Side-chain swaps in a minibinder against a DUF306 protein

The target is a DUF306 domain-containing protein from Enterobacterales.

Target sequence: MKKSLFVLAAAMTLGACSMNQNTAVKQTDLQHHRFELLSVDGQTVPAAQGRIPDIEFGSNMHVSGKMCNNFMGQGQLQNNVLTVKGLASTMMMCPDENLNKWDHVISDVLNNGAALTLQENKLTLKQGKHQLIYRLKDRM

Starting binder sequence: DDRAPFYNEDGEFLFDDEEYEQAKEKIESFDGIDLEDDIAYSRRDGNTAYFYDADDKPLLRVILN

A model of the two together, with the target as the first chain:
Amino acid sequence: MKKSLFVLAAAMTLGACSMNQNTAVKQTDLQHHRFELLSVDGQTVPAAQGRIPDIEFGSNMHVSGKMCNNFMGQGQLQNNVLTVKGLASTMMMCPDENLNKWDHVISDVLNNGAALTLQENKLTLKQGKHQLIYRLKDRM
Amino acid sequence: DDRAPFYNEDGEFLFDDEEYEQAKEKIESFDGIDLEDDIAYSRRDGNTAYFYDADDKPLLRVILN
């Protein structure tokens, strides 16, 4: 009589609380928005540059942005994973070596596929060991 | 349709027809770069193409699908 009392009920209540899909990132959450870079792998982006690295999403999930260099490509969002295959970018060198390094990071992250989360106007891209955090700036 | 940027320094054409059209379209998406005037040649590392000006300055990196 006591074998079913406490184990199944606890498990079911936890499962039920997590059924809300409001945390899923939708294309409409991204399209026509620009996000400014806050950090890469825990390293804070300096605000004093005047041109803050960013990522923006257009119609049909076209992705564009910059670190040191401008980048662009066609995005696909499936199961909270953003992929941009065939990314193209300019190839200038910046005095800030972090910007040069981050050109490679964003290229790898988008080409391999980035898991997205969007909370309180912060967009996080995760792929492998890399984590990029952006803040929503304005609707474009 | 100028194909000169799609040859390497040794005069080899580096792209098949689909790759050429893909790269050309991507290059033309950058407003600050003129394919015929700014790009002199290319080099290739697998599916990644690099485009250079006449002074050997790298201008673009394009990943091909």
């Amino acid at each position: 009589m006591k074998k079913s009392l406490f184990v199944l009920a606890a498990a079911m209540t936890l499962g039920a609380c997590s059924m809300n899909q409001n945390t899923a990132v939708k294309q409409t959450d991204l399209q026509h928005h620009r996000f400014e870079l806050l950090s890469v792998d825990g390293q804070t982006v300096p605000a004093a540059q005047g041109r803050i690295p960013d990522i923006e999403f257009g119609s049909n999930m076209h992705v564009s942005g910059k670190m040191c260099n401008n980048f662009m490509g066609q995005g696909q969002l499936q199961n909270n994973v953003l992929t941009v295959k065939g990314l193209a970018s300019t190839m200038m060198m910046c005095p800030d070596e972090n910007l040069n390094k981050w050109d490679h990071v964003i290229s790898d992250v988008l080409n391999n596929g980035a898991a997205l989360t969007l909370q309180e106007n912060k967009l996080t891209l995760k792929q492998g060991k890399h984590q990029l955090i952006y803040r929503l700036k304005d609707r474009m | 349709d100028d194909r000169a940027p799609f040859y390497n320094e040794d005069g080899e054409f580096l792209f098949d027809d689909e790759e050429y059209e893909q790269a050309k379209e991507k290059i033309e998406s950058f407003d600050g770069i003129d394919l015929e005037d700014d790009i002199a040649y290319s080099r290739r590392d697998g599916n990644t193409a690099y485009f250079y000006d006449a002074d050997d300055k790298p201008l673009l990196r394009v990943i091909l699908n």

Every structure and effect reported here rests on a computed model of the interface, not on measurement.

Step 1. On this prediction, F30I+Y50L would make binding much weaker. In the starting binder, Phe30 reaches from a loop across target Asn70, Met72, Ala88, Ser89 and Thr90, while Tyr50, on the second strand, rests against target Met91. With both rings replaced by smaller aliphatic groups, the binder cannot be placed reliably. Lost packing surface is a likely cause, though either swap could be responsible. The starting design remains the parent, the best design so far and the base for the next swaps.

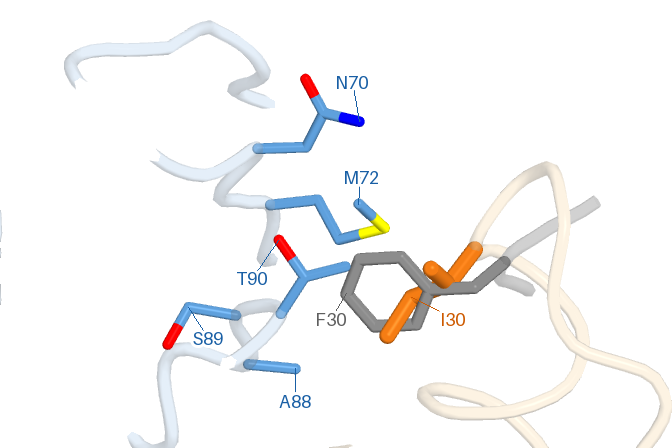
F30I beside target Asn70, Met72, Ala88, Ser89 and Thr90, with the old side chain in gray, the new one in orange and target residues in blue. In every panel, a dashed line is a polar contact in that particular model; some don't hold up in repeat predictions, and the text doesn't count them.

Step 2. In simulations of the complex, the L59G+R61L variant is predicted to bind far less favorably than the parent, and no dependable arrangement emerges. Leu59 and Arg61, on the binder's third strand, form backbone hydrogen bonds with target Met91 and Ser89, respectively. Arg61 also lies against target Met91 and hydrogen-bonds to Ser107. Flexible glycine may loosen the strand pairing, and leucine cannot replace arginine's polar tip.

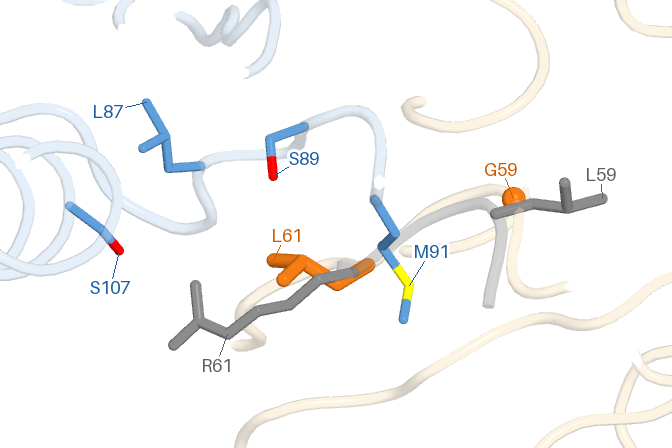
R61L and L59G with target Leu87, Ser89, Met91 and Ser107.

Step 3. When introduced into this binder, S29L+N65Q improves predicted binding. Position 29, in the first helix, touches target Met72 before and after, and leucine plausibly suits that nonpolar side chain better. At the binder's C-terminus, Gln65 keeps the contact with target Lys85 and rests on Gly86, where Asn65 had a hydrogen bond to the backbone. The gain cannot be divided between the swaps, and both pass into the new parent.

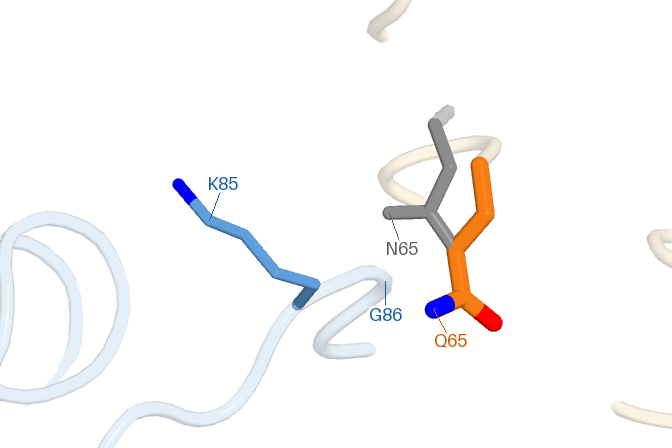
N65Q next to target Lys85 and Gly86.

Step 4. Against the target, the L60V+V62F form is predicted to perform far worse than the parent. On the binder's third strand, Leu60 sits against target Thr90, and Val62 only grazes target Leu87 and Ala88. Shortening one side chain while enlarging the other may spoil the fit between the paired strands, but the variant gives no trustworthy complex in which to check this.

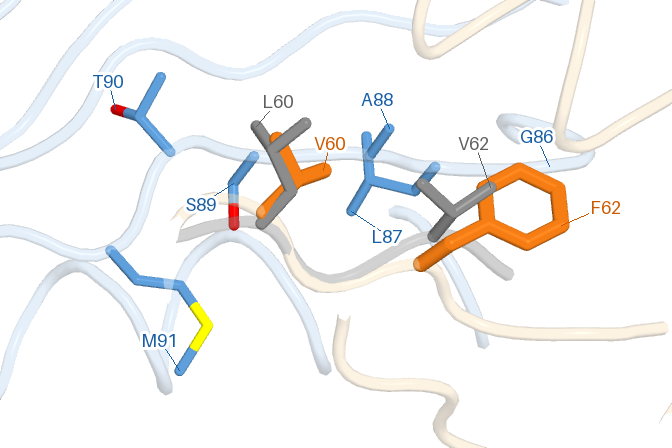
L60V and V62F along target residues Gly86 to Met91.

Step 5. P58I+L60Y would, as modelled, make binding much weaker. Binder Ile58, just ahead of the third strand, still meets target Met91, and Tyr60 still meets target Thr90, but binder Tyr50 loses its contact with Met91. Proline's rigid ring may help organize the binder around that methionine, or tyrosine may be too bulky at position 60.

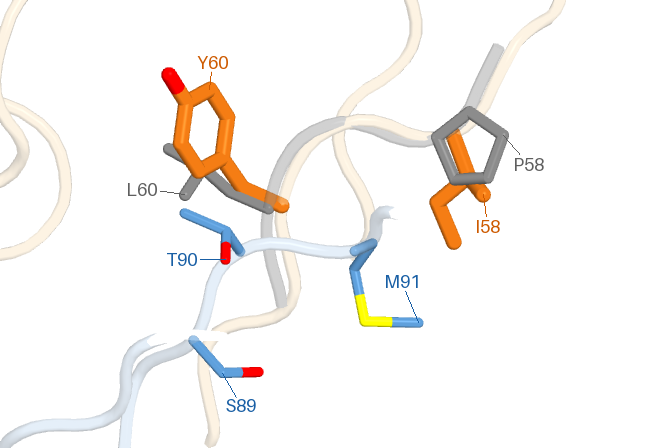
L60Y and P58I with target Ser89, Thr90 and Met91.

Step 6. The simulated F30Y+L60S variant is expected to bind far less favorably than the parent and finds no convincing position on the target. Binder Phe30 and Leu60 both touch target Thr90 in the parent. The swaps bring hydroxyl groups into this nonpolar pair and remove much of the leucine's bulk. Burying a hydroxyl without a partner is costly, which could contribute to the loss.

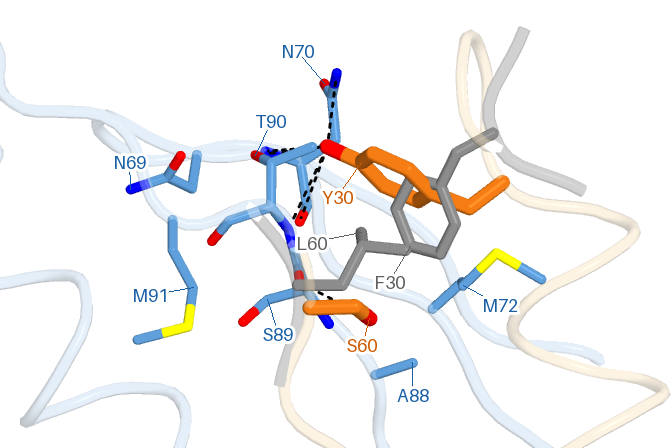
F30Y and L60S near target Asn69, Asn70, Met72 and Ala88 to Met91.

Step 7. Introducing E36R+Q65D impairs computed binding. Binder loop position 36 has no lasting contact with the target as either glutamate or arginine. At position 65, the shorter aspartate only brushes target Lys85 and Gly86, where glutamine lay against them. An acid near a lysine might look attractive, but any such attraction appears too small to offset the reduced contact or an indirect effect of the charge reversal at 36.

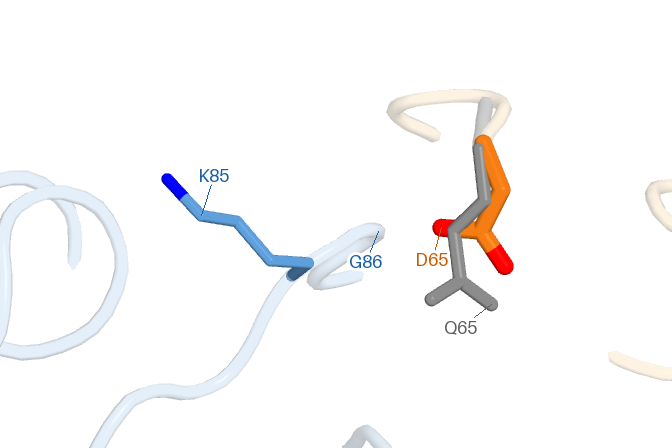
Q65D beside target Lys85 and Gly86.

Step 8. The D16S+I63W form is expected to perform better against the target than the parent. On the third strand, Trp63 keeps the backbone hydrogen bond and packing that isoleucine had with target Leu87. It leaves target Gly86 and extends to Ala88 and the helix residues Ser107 and Asn111. The broad indole ring probably outweighs the accompanying losses at target Gly86, a hydrogen bond from binder Lys26 and packing from binder Gln65. Binder loop position 16 makes no steady contact, although an indirect contribution remains possible. Both swaps are carried forward.

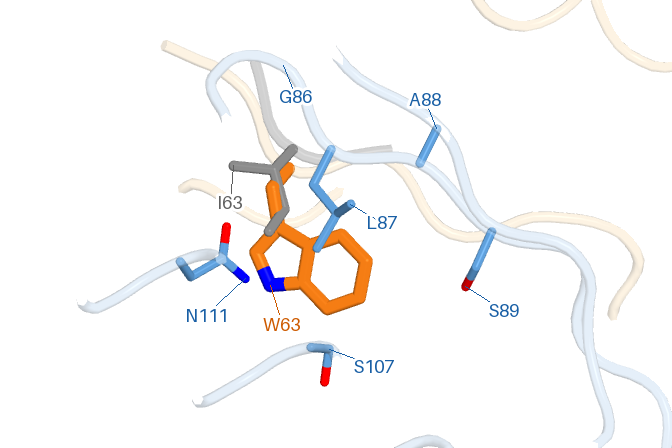
I63W with target Gly86 to Ser89, Ser107 and Asn111.

Step 9. By this prediction, A23L+E28A would make binding stronger. Both positions lie in the binder's first helix, and neither engages the target steadily before or after. Nearby, binder Lys26 regains its hydrogen bond to the backbone of target Gly86 and settles against Ala88, which binder Trp63 now leaves. The swaps may stabilize or shift the helix so that it presents Lys26 better. This variant becomes the parent.

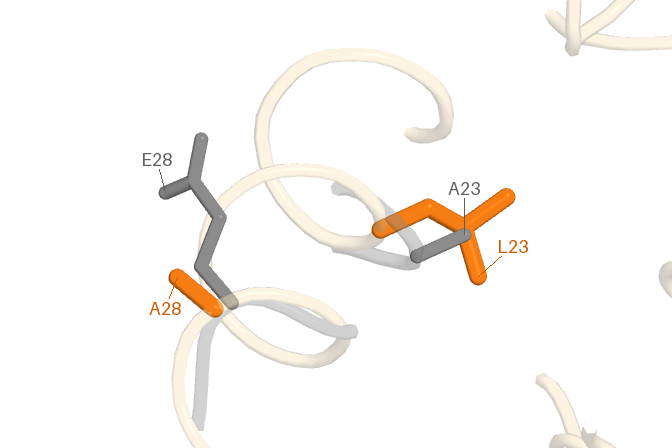
A23L and E28A, with no target residue near enough to be drawn.

Step 10. In simulations, the L29S+W63I variant is predicted to bind less favorably than the parent. Both swaps restore starting residues. Binder Ser29 still touches target Met72, and Ile63 keeps the backbone bond to target Leu87 and the contact with Asn111, but loses the packing against Leu87 and Ser107. Binder Arg61 recovers its hydrogen bond to target Ser107, apparently too little to make up for the smaller side chains.

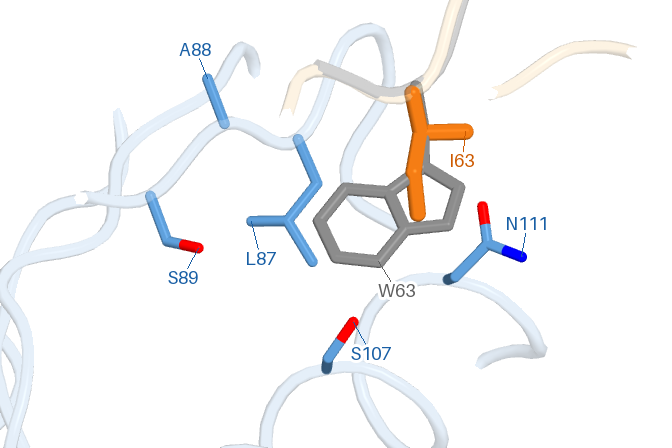
W63I with target Leu87, Ala88, Ser89, Ser107 and Asn111.

Step 11. Placed in this binder, P58L+W63E impairs modelled binding. Glu63 holds the backbone bond to target Leu87 and lies against Gly86 and Leu87, but no longer reaches the target helix at Ser107 and Asn111. Leu58 stays on target Met91, yet binder Tyr50 leaves it, as happens when proline is replaced in step 5. Binder Lys26 also loses its packing against target Gly86, so the cost may arise at either end of the strand.

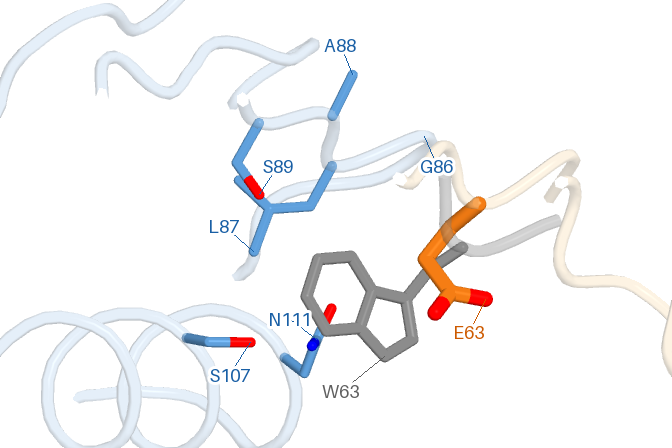
W63E among target Gly86 to Ser89, Ser107 and Asn111.

Step 12. Against the target, the R61M+Q65L form is computed to perform worse than the parent. Like arginine, binder Met61 pairs with the backbone of target Ser89 and touches Met91. Binder Leu65 rests on target Lys85, which Gln65 only skims in this parent. These contacts do not explain the decline, though both swaps trade a polar side chain for a nonpolar one.

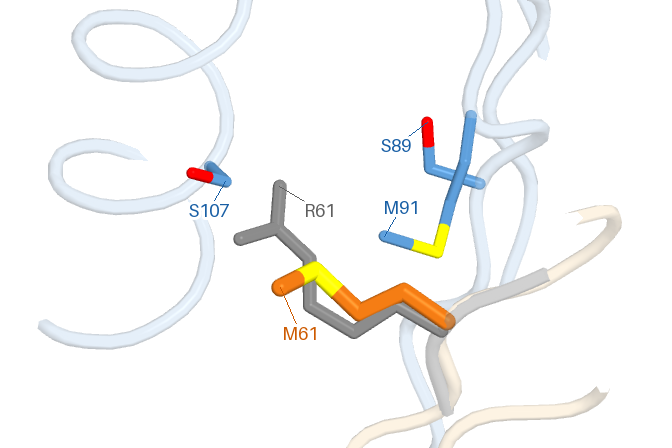
R61M beside target Ser89, Met91 and Ser107.

Step 13. On this prediction, F30L+L59Y would weaken binding greatly, leaving no credible bound structure. In the parent, Phe30 spans target Met72, Ala88, Ser89 and Thr90, and Leu59 bonds to target Met91 through its backbone. Tyrosine could in principle make that same bond, so suspicion falls on the loss of the flat ring at position 30, although the pair does not isolate it.

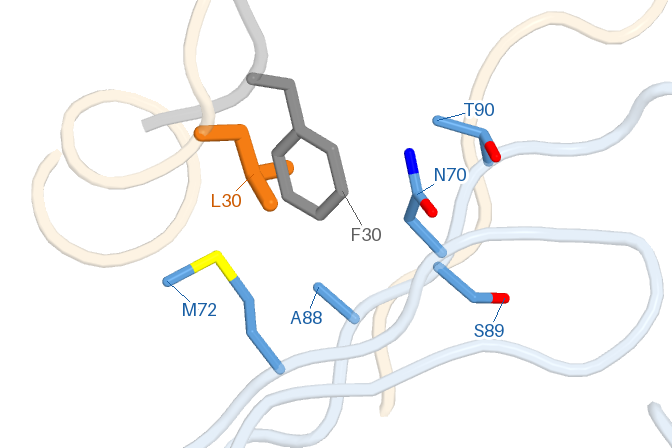
F30L with target Asn70, Met72, Ala88, Ser89 and Thr90.

Step 14. In the simulated complex, the L60Y+W63Y variant is computed to bind far less favorably than the parent. Binder Tyr63 retains the backbone bond to target Leu87 and the contacts with Ser107 and Asn111, moves its packing from Leu87 to Gly86, and adds a hydrogen bond to target Asp108. Binder Tyr60 remains on target Thr90. Little here accounts for so large a drop. L60Y also features in step 5, which hints that position 60 accommodates a ring poorly.

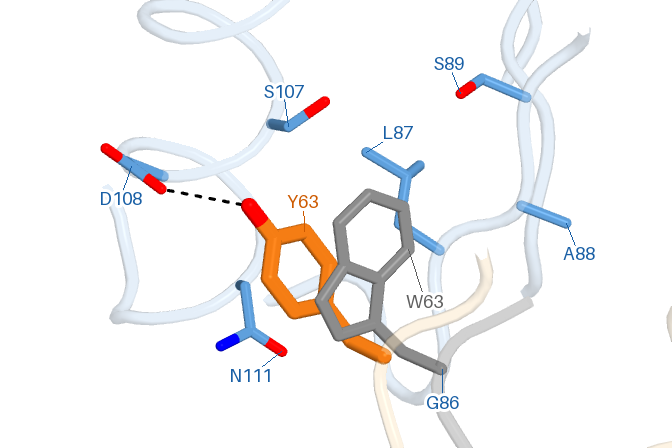
W63Y with target Gly86 to Ser89, Ser107, Asp108 and Asn111.

Step 15. When introduced together, F30L+W63I severely impairs predicted binding. Binder Leu30 touches only target Met72, giving up Ala88, Ser89 and Thr90, and Ile63 keeps only its backbone bond to target Leu87. Binder Lys26 and Leu60 lose their packing against target Ala88 and Thr90, respectively, while Arg61 again bonds to target Ser107. Aliphatic groups seem unable to stand in for both rings, and the neighboring contacts suffer as well.

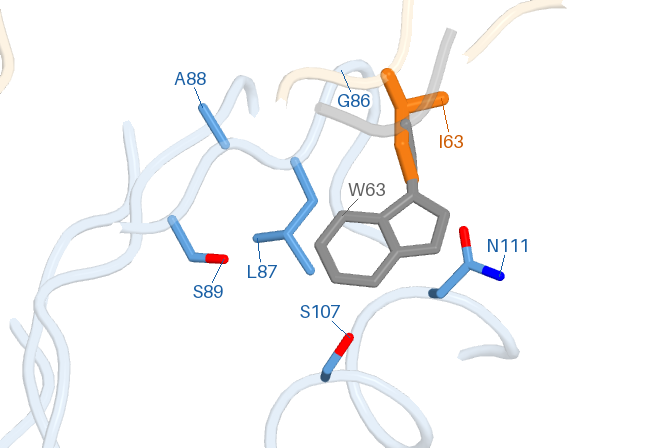
W63I near target Gly86 to Ser89, Ser107 and Asn111.

Step 16. The P58F+V62L form is predicted to perform far worse than the parent, with no reliable placement on the target. In the parent, Pro58 sits against target Met91 and Val62 against target Ala88. Both replacements are larger and still nonpolar, so shape is the likelier problem. Together with step 4, this suggests limited room at position 62.

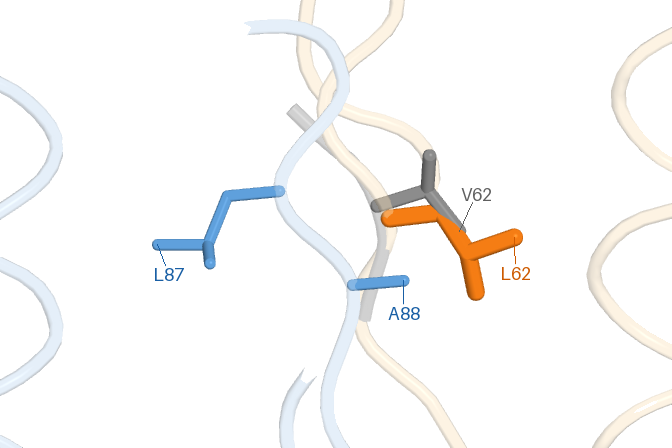
V62L next to target Leu87 and Ala88.

Step 17. As modelled, L29K+L60M would leave binding about the same. Binder Lys29 maintains the contact with target Met72, presumably through the hydrocarbon part of its side chain. Binder Met60 lightly touches target Ala88 through Met91 in place of leucine's firmer contact with Thr90. A flexible nonpolar chain of about leucine's size seems tolerable here, unless the two swaps offset each other. Neither is kept.

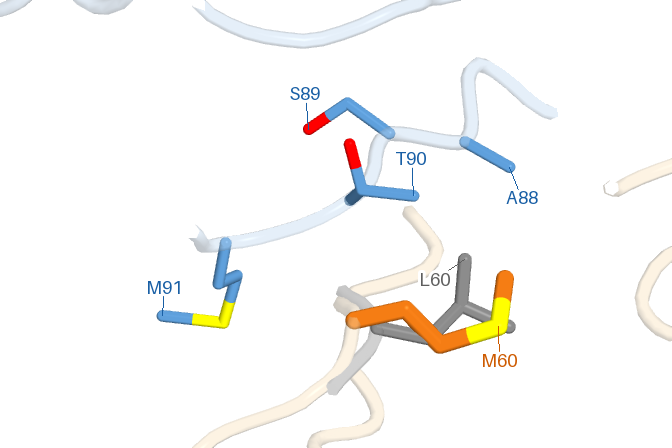
L60M along target Ala88, Ser89, Thr90 and Met91.

Step 18. In simulations with the target, the S16D+W63I variant is predicted to bind far less favorably than the parent. This reverses step 8. Binder Ile63 keeps the backbone bond to target Leu87 and touches Asn111, but the packing against Leu87 and Ser107 goes. Binder Lys26 leaves target Ala88, and Arg61 regains its bond to target Ser107. The drop is larger than in step 10, which shares W63I, so binder position 16 may matter despite having no steady contact.

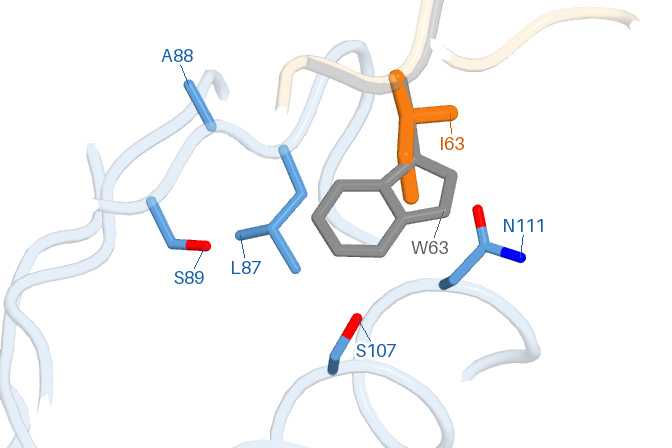
W63I beside target Leu87 to Ser89, Ser107 and Asn111.

Step 19. Introducing L29I+F30Y sharply impairs computed binding. Binder Ile29 loses target Met72, while Tyr30 keeps only Met72 and leaves target Ala88 to Thr90. Binder Lys26 loses its hydrogen bond to target Gly86 and its contact with Ala88, and the backbone bond between binder Leu59 and target Met91 breaks. Such widespread losses suggest that the binder has shifted, perhaps because of the added hydroxyl or the β-branched isoleucine in the helix.

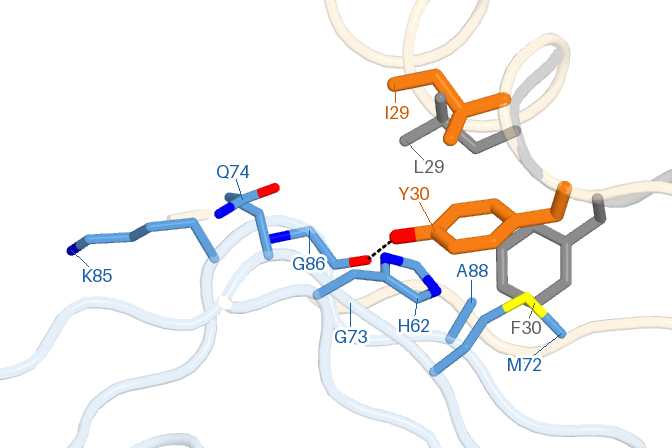
F30Y and L29I, with the old binder overlaid on the new pose, near target His62, Met72, Gly73, Gln74, Lys85, Gly86 and Ala88.

The best design overall is the parent from step 9, carrying D16S+A23L+E28A+S29L+I63W+N65Q. It is predicted to bind far better than the starting design, and its interface is modelled with confidence.

Final binder sequence: DDRAPFYNEDGEFLFSDEEYEQLKEKIALFDGIDLEDDIAYSRRDGNTAYFYDADDKPLLRVWLQ

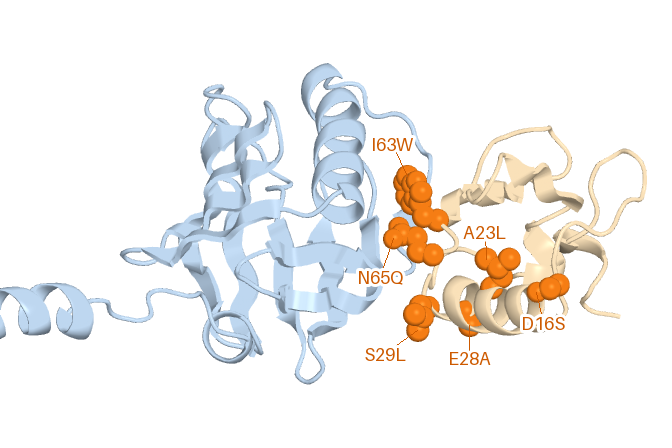
The whole final complex, with the target in pale blue, the binder in pale orange and side chains that differ from the start as orange spheres.

The predictions favor a binder that pairs a strand with the target, using the backbone at binder positions 59, 61 and 63 to bond with target Met91, Ser89 and Leu87. Aromatic side chains appear to secure this pairing: binder Phe30 covers target Met72 and Ala88 to Thr90, and binder Trp63 bridges from target Leu87 to the helix at Ser107 and Asn111. Every variant that replaces either is predicted to bind worse, although the swaps always come in pairs, so individual preferences remain inferences.

Around these rings, the favored binder has a medium nonpolar side chain at 60, a compact valine at 62, and Tyr50, Pro58 and Arg61 gathered around target Met91. Its first helix offers target Met72 a leucine at 29, or possibly a lysine, and presents Lys26 to target Gly86 and Ala88, apparently helped by the Leu23 and Ala28 pair outside the interface. The predictions argue against aliphatic groups or tyrosine at 30, small or aromatic residues at 60, extra bulk at 62, and replacing Pro58 or Leu59. They also argue against giving up broad packing for an added hydrogen bond to the target helix.